How one nanobody fares against a NicS-type repressor domain, mutation by mutation

The target is the HTH-type transcriptional repressor NicS C-terminal domain-containing protein from Hyphomonadaceae.

Target sequence: MFEVLDKAIDLDTAGVPPIDGLEGFKDLLRRYIRHCAANPDHARIMVSEAMIGGERLQWIVDNFLIPRRDAIAQRLVRASTLEQLPDLNPLSFLYITTSVCQMPFVLAHEVQALFGIDVRKPEIVDAHIESVLNLFFQYRAD

Starting nanobody, numbered sequentially along the chain: EVQLVESGGGVVQPGGSLRLSCVASRIDFDNAYLAWYRQTPGNQRDWLATIFTDGSPLYADSVKGRFTVSRDNAKNTVYLQMNSLRPEDTALYYCRDWFYNYWGQGTLVTVSS

The two are predicted to dock like this:
């Protein structure tokens, strides 16, 4: 989960300065969703190990997740200061964000079987990106 | 239940310094992200700084270079060293367990001549 987010940031930001503010966070979400669509197996493995638990998960936590945890938390702290986002519990914000970005592609076989839709087609990915951005940033408080 | 207790507030002249402390209990302090906020009357709490589990800090632009956050895991304590204080820094200062959203009661800092 965190590795996929971190990898999406690294792959798309080579030589590019960090993106600040609202537009930067929107761009992060776009890149993250596109990465999840292109590379669903990483998220599938991580979700599977997280559900099972045990020594493999602990090894992943110790060797991959903990070393990256503070970098991801730093990005989430910066995002949480955006007045355009709802005031969400930070733990909930983390897992809401990663779930909406990953889950259609993790579950692509179910979506195909149930609805006949290939979620990895570019136009479907773009529509999902637009929906996620609208959910987070075009909500009216009134 | 989790408790965060701030101390070290007081009255100081412009240009002075203060060190705030926040003692945490009943949390997994070594794995906690601890943050400092401040609030003036009629305003939302402003984020100032967060200290991560490895001791690395993150600061709001408004305080970068003047404030330093640090942690002492042996004492379950996070600190905010405030230098070059200005009247605009007058506020109620809060400690927060950022990830689980626990707040302290706050400590008052007044900067006045």
């Amino acid at each position: 989960m965190f590795e996929v987010l971190d990898k999406a940031i690294d792959l798309d930001t080579a030589g590019v300065p960090p993106i600040d503010g609202l537009e930067g966070f929107k761009d992060l979400l776009r890149r993250y969703i596109r990465h999840c669509a292109a590379n669903p197996d990483h998220a599938r493995i991580m979700v599977s190990e997280a559900m099972i638990g045990g020594e493999r998960l602990q090894w992943i936590v110790d060797n991959f997740l903990i070393p990256r945890r503070d970098a991801i938390a730093q990005r989430l702290v910066r995002a949480s200061t955006l007045e355009q986002l709802p005031d969400l519990n930070p733990l909930s914000f983390l897992y809401i964000t990663t779930s909406v970005c990953q889950m259609p592609f993790v579950l692509a076989h179910e979506v195909q079987a149930l609805f006949g839709i290939d979620v990895r087609k570019p136009e479907i990915v773009d529509a999902h990106i637009e929906s996620v951005l609208n959910l987070f940033f075009q909500y009216r408080a009134d | 239940e989790v408790q965060l207790v701030e101390s070290g507030g007081g009255v100081v002249q412009p240009g002075g310094s203060l060190r705030l402390s926040c003692v945490a209990s009943r949390i997994d302090f070594d794995n906690a992200y601890l943050a400092w906020y401040r609030q003036t009357p009629g305003n939302q709490r402003d984020w100032l700084a967060t200290i991560f589990t490895d001791g690395s800090p993150l600061y709001a632009d408004s305080v970068k270079g003047r404030f330093t956050v640090s942690r002492d895991n042996a004492k379950n304590t996070v600190y905010l060293q405030m230098n070059s204080l200005r009247p605009e820094d007058t506020a109620l200062y809060y400690c927060r367990d950022w990830f689980y959203n626990y707040w302290g009661q706050g400590t008052l800092v007044t900067v006045s001549s």

Every structure and every binding effect described here is computed; plausible as they may be, none has been measured.

1. Problem: What happens when two nonpolar side chains of the binder change together, L58Q in CDR2 and F99V in CDR3? Solution: The pair is predicted to be deleterious, so the starting design stays the running best. L58Q swaps a greasy side chain for a polar one, while F99V keeps the nonpolar character but gives up the aromatic ring. Neither the starting design nor the variant has a confidently modelled interface, so no contacts can explain the drop. Nor can the blame be divided between the two mutations.

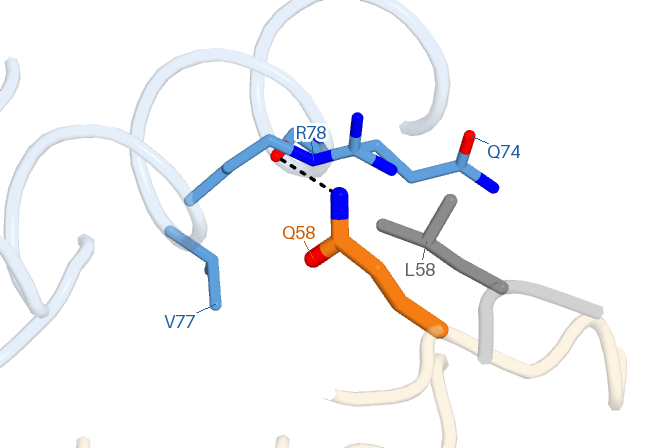
Close-up of L58Q, with the old side chain in gray, the new one in orange and target residues Q74, V77 and R78 in blue. Throughout, dashed lines are the polar contacts of just the one model drawn; the text follows the consensus of the predictions, so the two can differ.

2. Problem: Does the CDR2 loop gain from an acidic side chain at position 53, through T53D? Solution: Predicted affinity falls, and the starting design is kept. The mutation replaces a small, neutral, polar residue with a negatively charged one. The added charge may be unwelcome here, but that is only a guess, because the model places neither side chain reliably against the target.

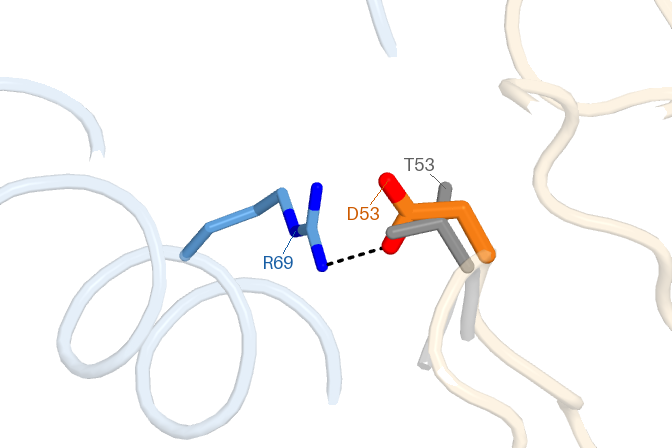
Close-up of T53D, with the old binder laid onto the new pose and target residue R69 drawn.

3. Problem: In CDR3, can a tyrosine stand in for the tryptophan at position 98, as W98Y? Solution: This variant is expected to be a weaker binder than the starting design, which remains the running best. Tyrosine is still aromatic, but it is smaller than tryptophan and carries a hydroxyl group. That polar group may be poorly suited to this position, though without a dependable pose before or after, the contacts can't confirm it.

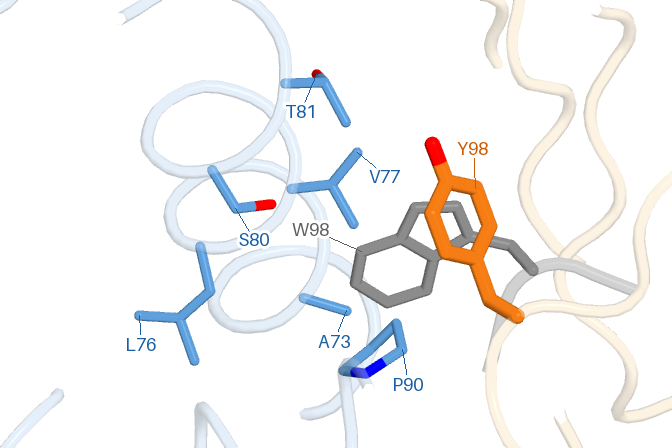
Close-up of W98Y, with target residues A73, L76, V77, S80, T81 and P90 drawn.

4. Problem: Position 53 again, this time with a large aromatic side chain: what does T53Y do? Solution: It is predicted to be deleterious, and the starting design carries on unchanged. Tyrosine is much bulkier than threonine, although both have a hydroxyl. Size could be the difficulty, but neither residue has a trustworthy modelled contact, so the cause stays open.

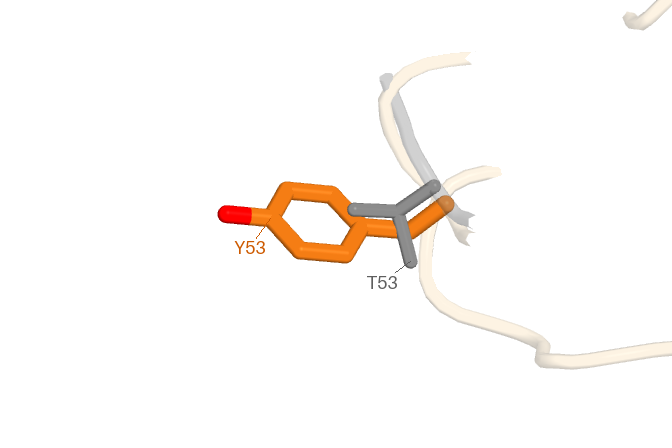
Close-up of T53Y, with the old binder laid onto the new pose and no target residue close enough to be drawn.

5. Problem: How does CDR3 respond when the phenylalanine at position 99 becomes an aspartate, F99D? Solution: The modelled interaction gets weaker, so the mutation is dropped. This is a drastic change of chemistry, from a large nonpolar ring to a short, charged side chain. A likely reading is that position 99 prefers a nonpolar residue, but the interface is too uncertain in both models to show what is lost.

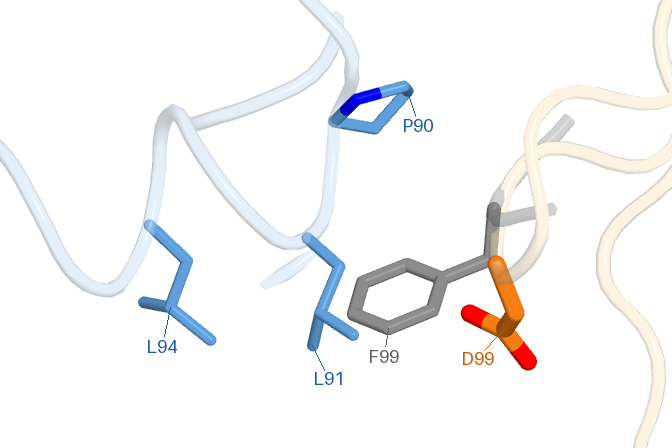
Close-up of F99D, with target residues P90, L91 and L94 drawn.

6. Problem: What if position 98 carries a positive charge instead of an aromatic ring, as W98K? Solution: Predicted affinity falls again relative to the starting design, which is retained. Lysine is long and flexible, but it brings a charge where tryptophan offered a broad nonpolar surface. As with W98Y, added polarity may be what hurts, and again there is no confident contact to check that against.

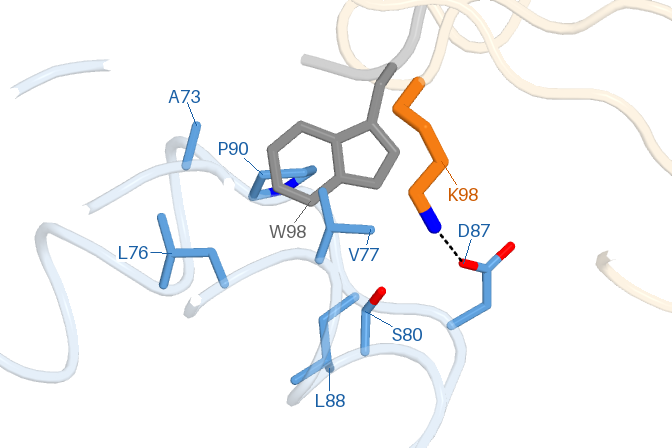
Close-up of W98K, with target residues A73, L76, V77, S80, D87, L88 and P90 drawn.

7. Problem: Would a longer acid at position 53 behave differently from aspartate, as in T53E? Solution: No gain appears: T53E is expected to be a weaker binder than the starting design. Glutamate has the same negative charge as aspartate on a longer side chain, so the extra reach doesn't rescue the acidic choice. A dislike of negative charge would fit both variants, though no reliable contact backs it up.

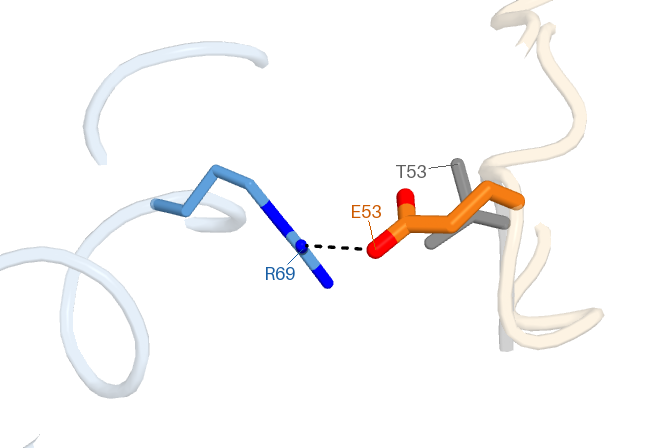
Close-up of T53E, with the old binder laid onto the new pose and target residue R69 drawn.

8. Problem: Position 52 in CDR2 starts as a phenylalanine. What does the smaller, non-aromatic isoleucine do there, as F52I? Solution: The mutation is predicted to be deleterious, and F52 stays for now. Both residues are nonpolar, so a loss of greasy character is not an obvious culprit. The contacts are unresolved on either side of the change and leave the result unexplained.

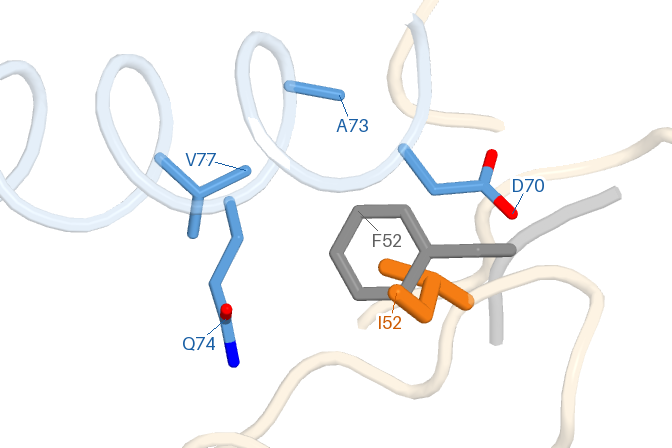
Close-up of F52I, with target residues D70, A73, Q74 and V77 drawn.

9. Problem: In CDR1, what follows from turning a neutral asparagine into a negatively charged glutamate, N31E? Solution: Predicted affinity falls, and the starting design is still the one to beat. Glutamate is both longer than asparagine and charged. Either feature might matter, but the model has no firm placement for this residue before or after the mutation, so the contacts don't say which.

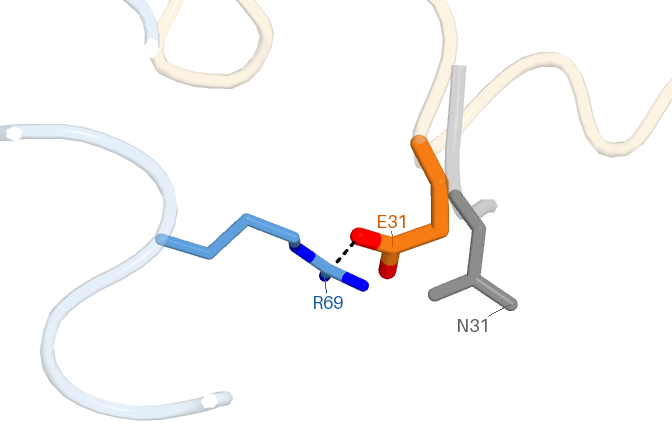
Close-up of N31E, with target residue R69 drawn.

10. Problem: Two CDR2 mutations come together here, F52W, which enlarges an aromatic residue, and L58A, which trims a nonpolar one. What is their joint effect? Solution: The variant is expected to be a weaker binder, and neither mutation is carried forward. L58A removes most of a nonpolar side chain, which could cost contact, while F52W adds bulk. With both made at once and no confident interface, their separate effects can't be told apart.

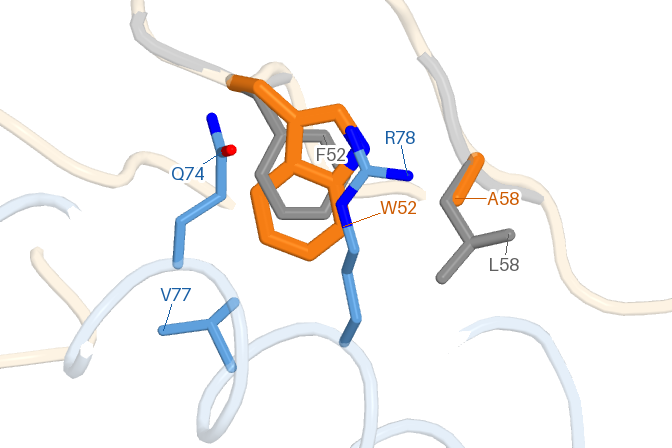
Close-up of F52W and L58A, with the old binder laid onto the new pose and target residues Q74, V77 and R78 drawn.

11. Problem: What does CDR2 do when F52L replaces a ring with a smaller nonpolar side chain and Y59F strips a hydroxyl from its neighbor seven positions along? Solution: The pair is predicted to be beneficial, and this variant becomes the running best. The interface now resolves in the model: L52 sits against the target's D70, while F59 makes only slight contact with the target's R78. That hints that L52 matters more, but the two mutations arrived together, so the credit stays shared.

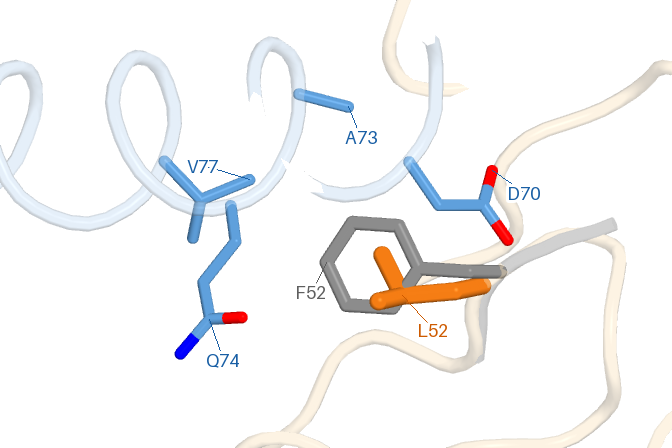
Close-up of F52L, with target residues D70, A73, Q74 and V77 drawn.

12. Problem: Starting from the new running best, can position 58 take a larger, aromatic side chain, as L58F? Solution: The modelled interaction gets much weaker, and L58 is kept. In the running best, L58 lies against the target's Q74 and V77; with phenylalanine, that placement is no longer confident. Since both residues are nonpolar, the likelier problem is size, with the ring too big for the space leucine fills.

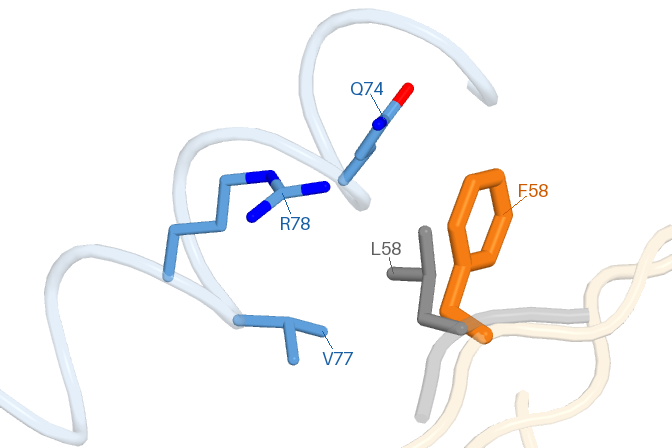
Close-up of L58F, with target residues Q74, V77 and R78 drawn.

13. Problem: How much does the side chain at position 52 contribute? L52G removes it altogether. Solution: Predicted affinity falls, so L52 stays in the running best. The leucine's contact with the target's D70 goes, and the glycine has no reliable placement. Glycine has no side chain to offer, which is probably reason enough, and it suggests that L52 does useful work in the model.

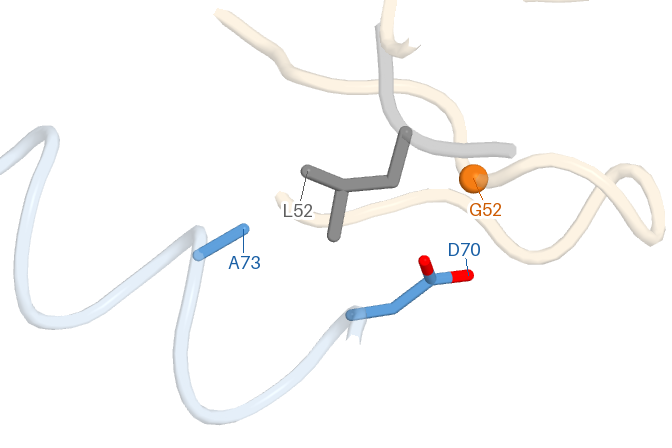
Close-up of L52G, with target residues D70 and A73 drawn.

14. Problem: What if position 52 is made slightly smaller and position 58 larger at the same time, with L52V and L58F? Solution: This combination is predicted to be strongly deleterious, and the running best is unchanged. The contacts of L52 with D70 and of L58 with Q74 and V77 are all lost from the confident model. L58F had a similarly large predicted cost on its own, so it may account for much of this one; what L52V adds is unknown.

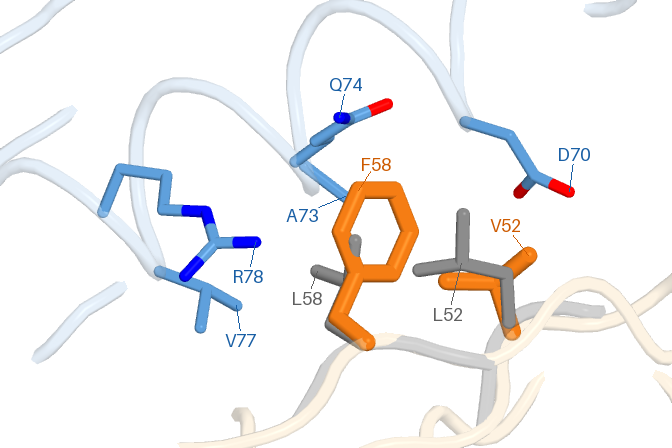
Close-up of L58F and L52V, with the variant laid onto the earlier design's pose and target residues D70, A73, Q74, V77 and R78 drawn.

15. Problem: Back in CDR3, what does W98F do, keeping an aromatic ring but a smaller one with no polar group? Solution: It is predicted to be beneficial and becomes the new running best. F98 covers the same target residues as W98 did, L76, V77 and P90, and the neighboring F99 now also touches L76. A compact, wholly nonpolar ring seems to suit this greasy patch, which would also fit the poorer predictions for W98Y and W98K in the starting design.

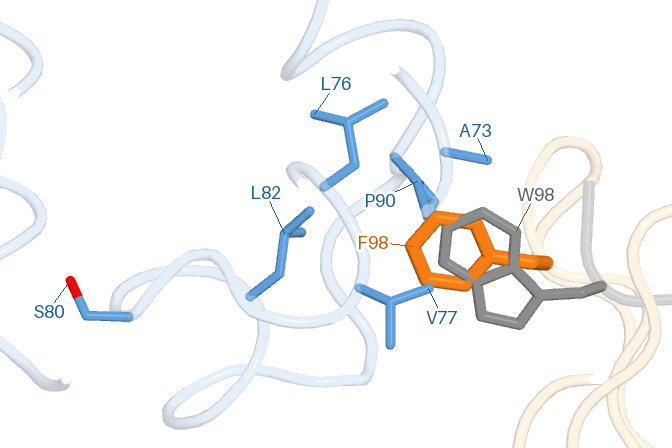
Close-up of W98F, with target residues A73, L76, V77, S80, L82 and P90 drawn.

16. Problem: Can CDR1 use a large aromatic residue at position 31, as N31Y? Solution: The variant is expected to be a far weaker binder, and N31 remains. In the running best, N31 hydrogen-bonds to the target's R69. With tyrosine, that bond is gone and the residue has no dependable position. Tyrosine is much bulkier than asparagine, so it may simply not fit where the smaller residue does.

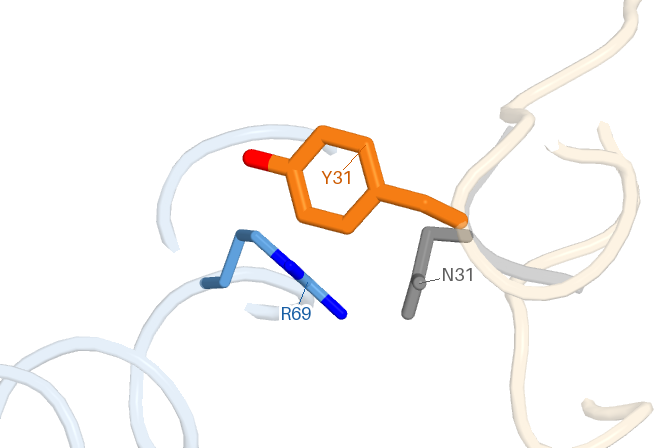
Close-up of N31Y, with the variant laid onto the earlier design's pose and target residue R69 drawn.

17. Problem: At position 50 in CDR2, what happens when a small polar threonine becomes a longer, nonpolar methionine, T50M? Solution: Predicted affinity rises, and T50M joins the running best. Both side chains rest against the target's V77, but methionine offers more nonpolar surface to a nonpolar neighbor, which probably helps. Elsewhere, the binder's Y33 gains a hydrogen bond to the backbone of the target's D70.

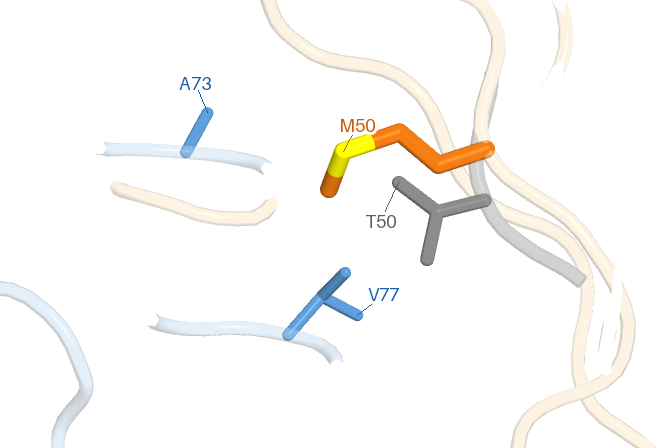
Close-up of T50M, with target residues A73 and V77 drawn.

18. Problem: What do M50T and L52F do together, restoring the starting residues at two CDR2 positions? Solution: The modelled interaction gets much weaker, and both mutations are rejected. F52 actually touches more of the target than L52 did, reaching A73 and Q74 as well as D70, and T50 still meets V77. But the Y33 hydrogen bond to the D70 backbone disappears, as does N101's contact with the target's P90. More contact at one position evidently doesn't guarantee a better prediction, and the two mutations can't be judged separately.

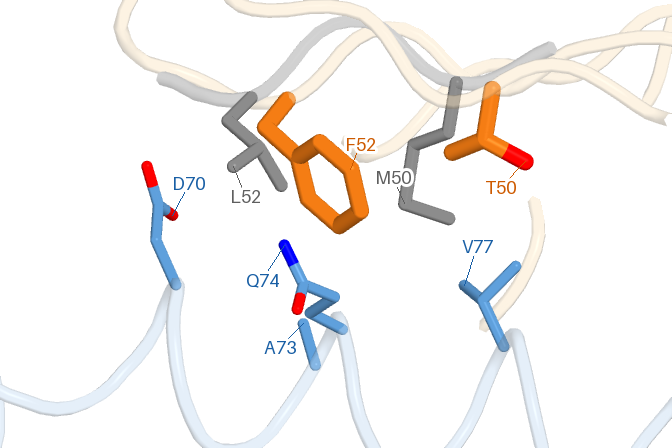
Close-up of L52F and M50T, with target residues D70, A73, Q74 and V77 drawn.

The overall best is therefore the variant from trial 17, which carries F52L, Y59F, W98F and T50M. It is predicted to be a far stronger binder than the starting design, with moderate confidence in its modelled interface.

Final design: EVQLVESGGGVVQPGGSLRLSCVASRIDFDNAYLAWYRQTPGNQRDWLAMILTDGSPLFADSVKGRFTVSRDNAKNTVYLQMNSLRPEDTALYYCRDFFYNYWGQGTLVTVSS

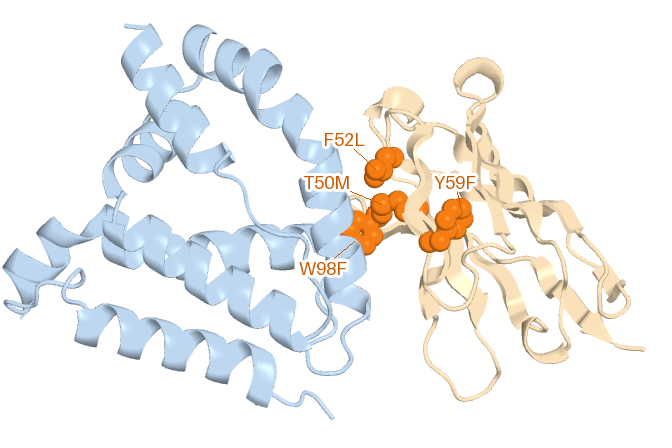
The whole final complex, with the target in pale blue, the binder in pale orange and the side chains that differ from the start shown as orange spheres.

What this target wants from a binder

The predictions favor a nonpolar core with a few polar contacts at its edge. In CDR3, F98 and F99 cover the target's A73, L76, V77, P90 and L91. Position 98 favors a plain aromatic ring over tyrosine, lysine or the original tryptophan. Position 99 also seems to want a nonpolar residue: aspartate is predicted to be worse, and valine was tried only alongside L58Q.

In CDR2, the modelling favors medium-sized, flexible nonpolar side chains. M50 meets V77, L52 meets D70 and L58 meets Q74. At position 58, phenylalanine looks too large, while glutamine and alanine appear only in weaker pairs. At position 52, leucine arrived with Y59F, so its own gain is unproven, but removing its side chain is predicted to hurt.

The polar contacts center on the target's R69 and D70. N31 bonds to R69, Y33 to both and T53 to D70, and a small neutral residue looks best at positions 31 and 53, where every replacement tried is predicted to be worse. Extra negative charge near D70 is best avoided. The binder's own D54 already sits close to that like charge, a possible weak spot that no variant explores.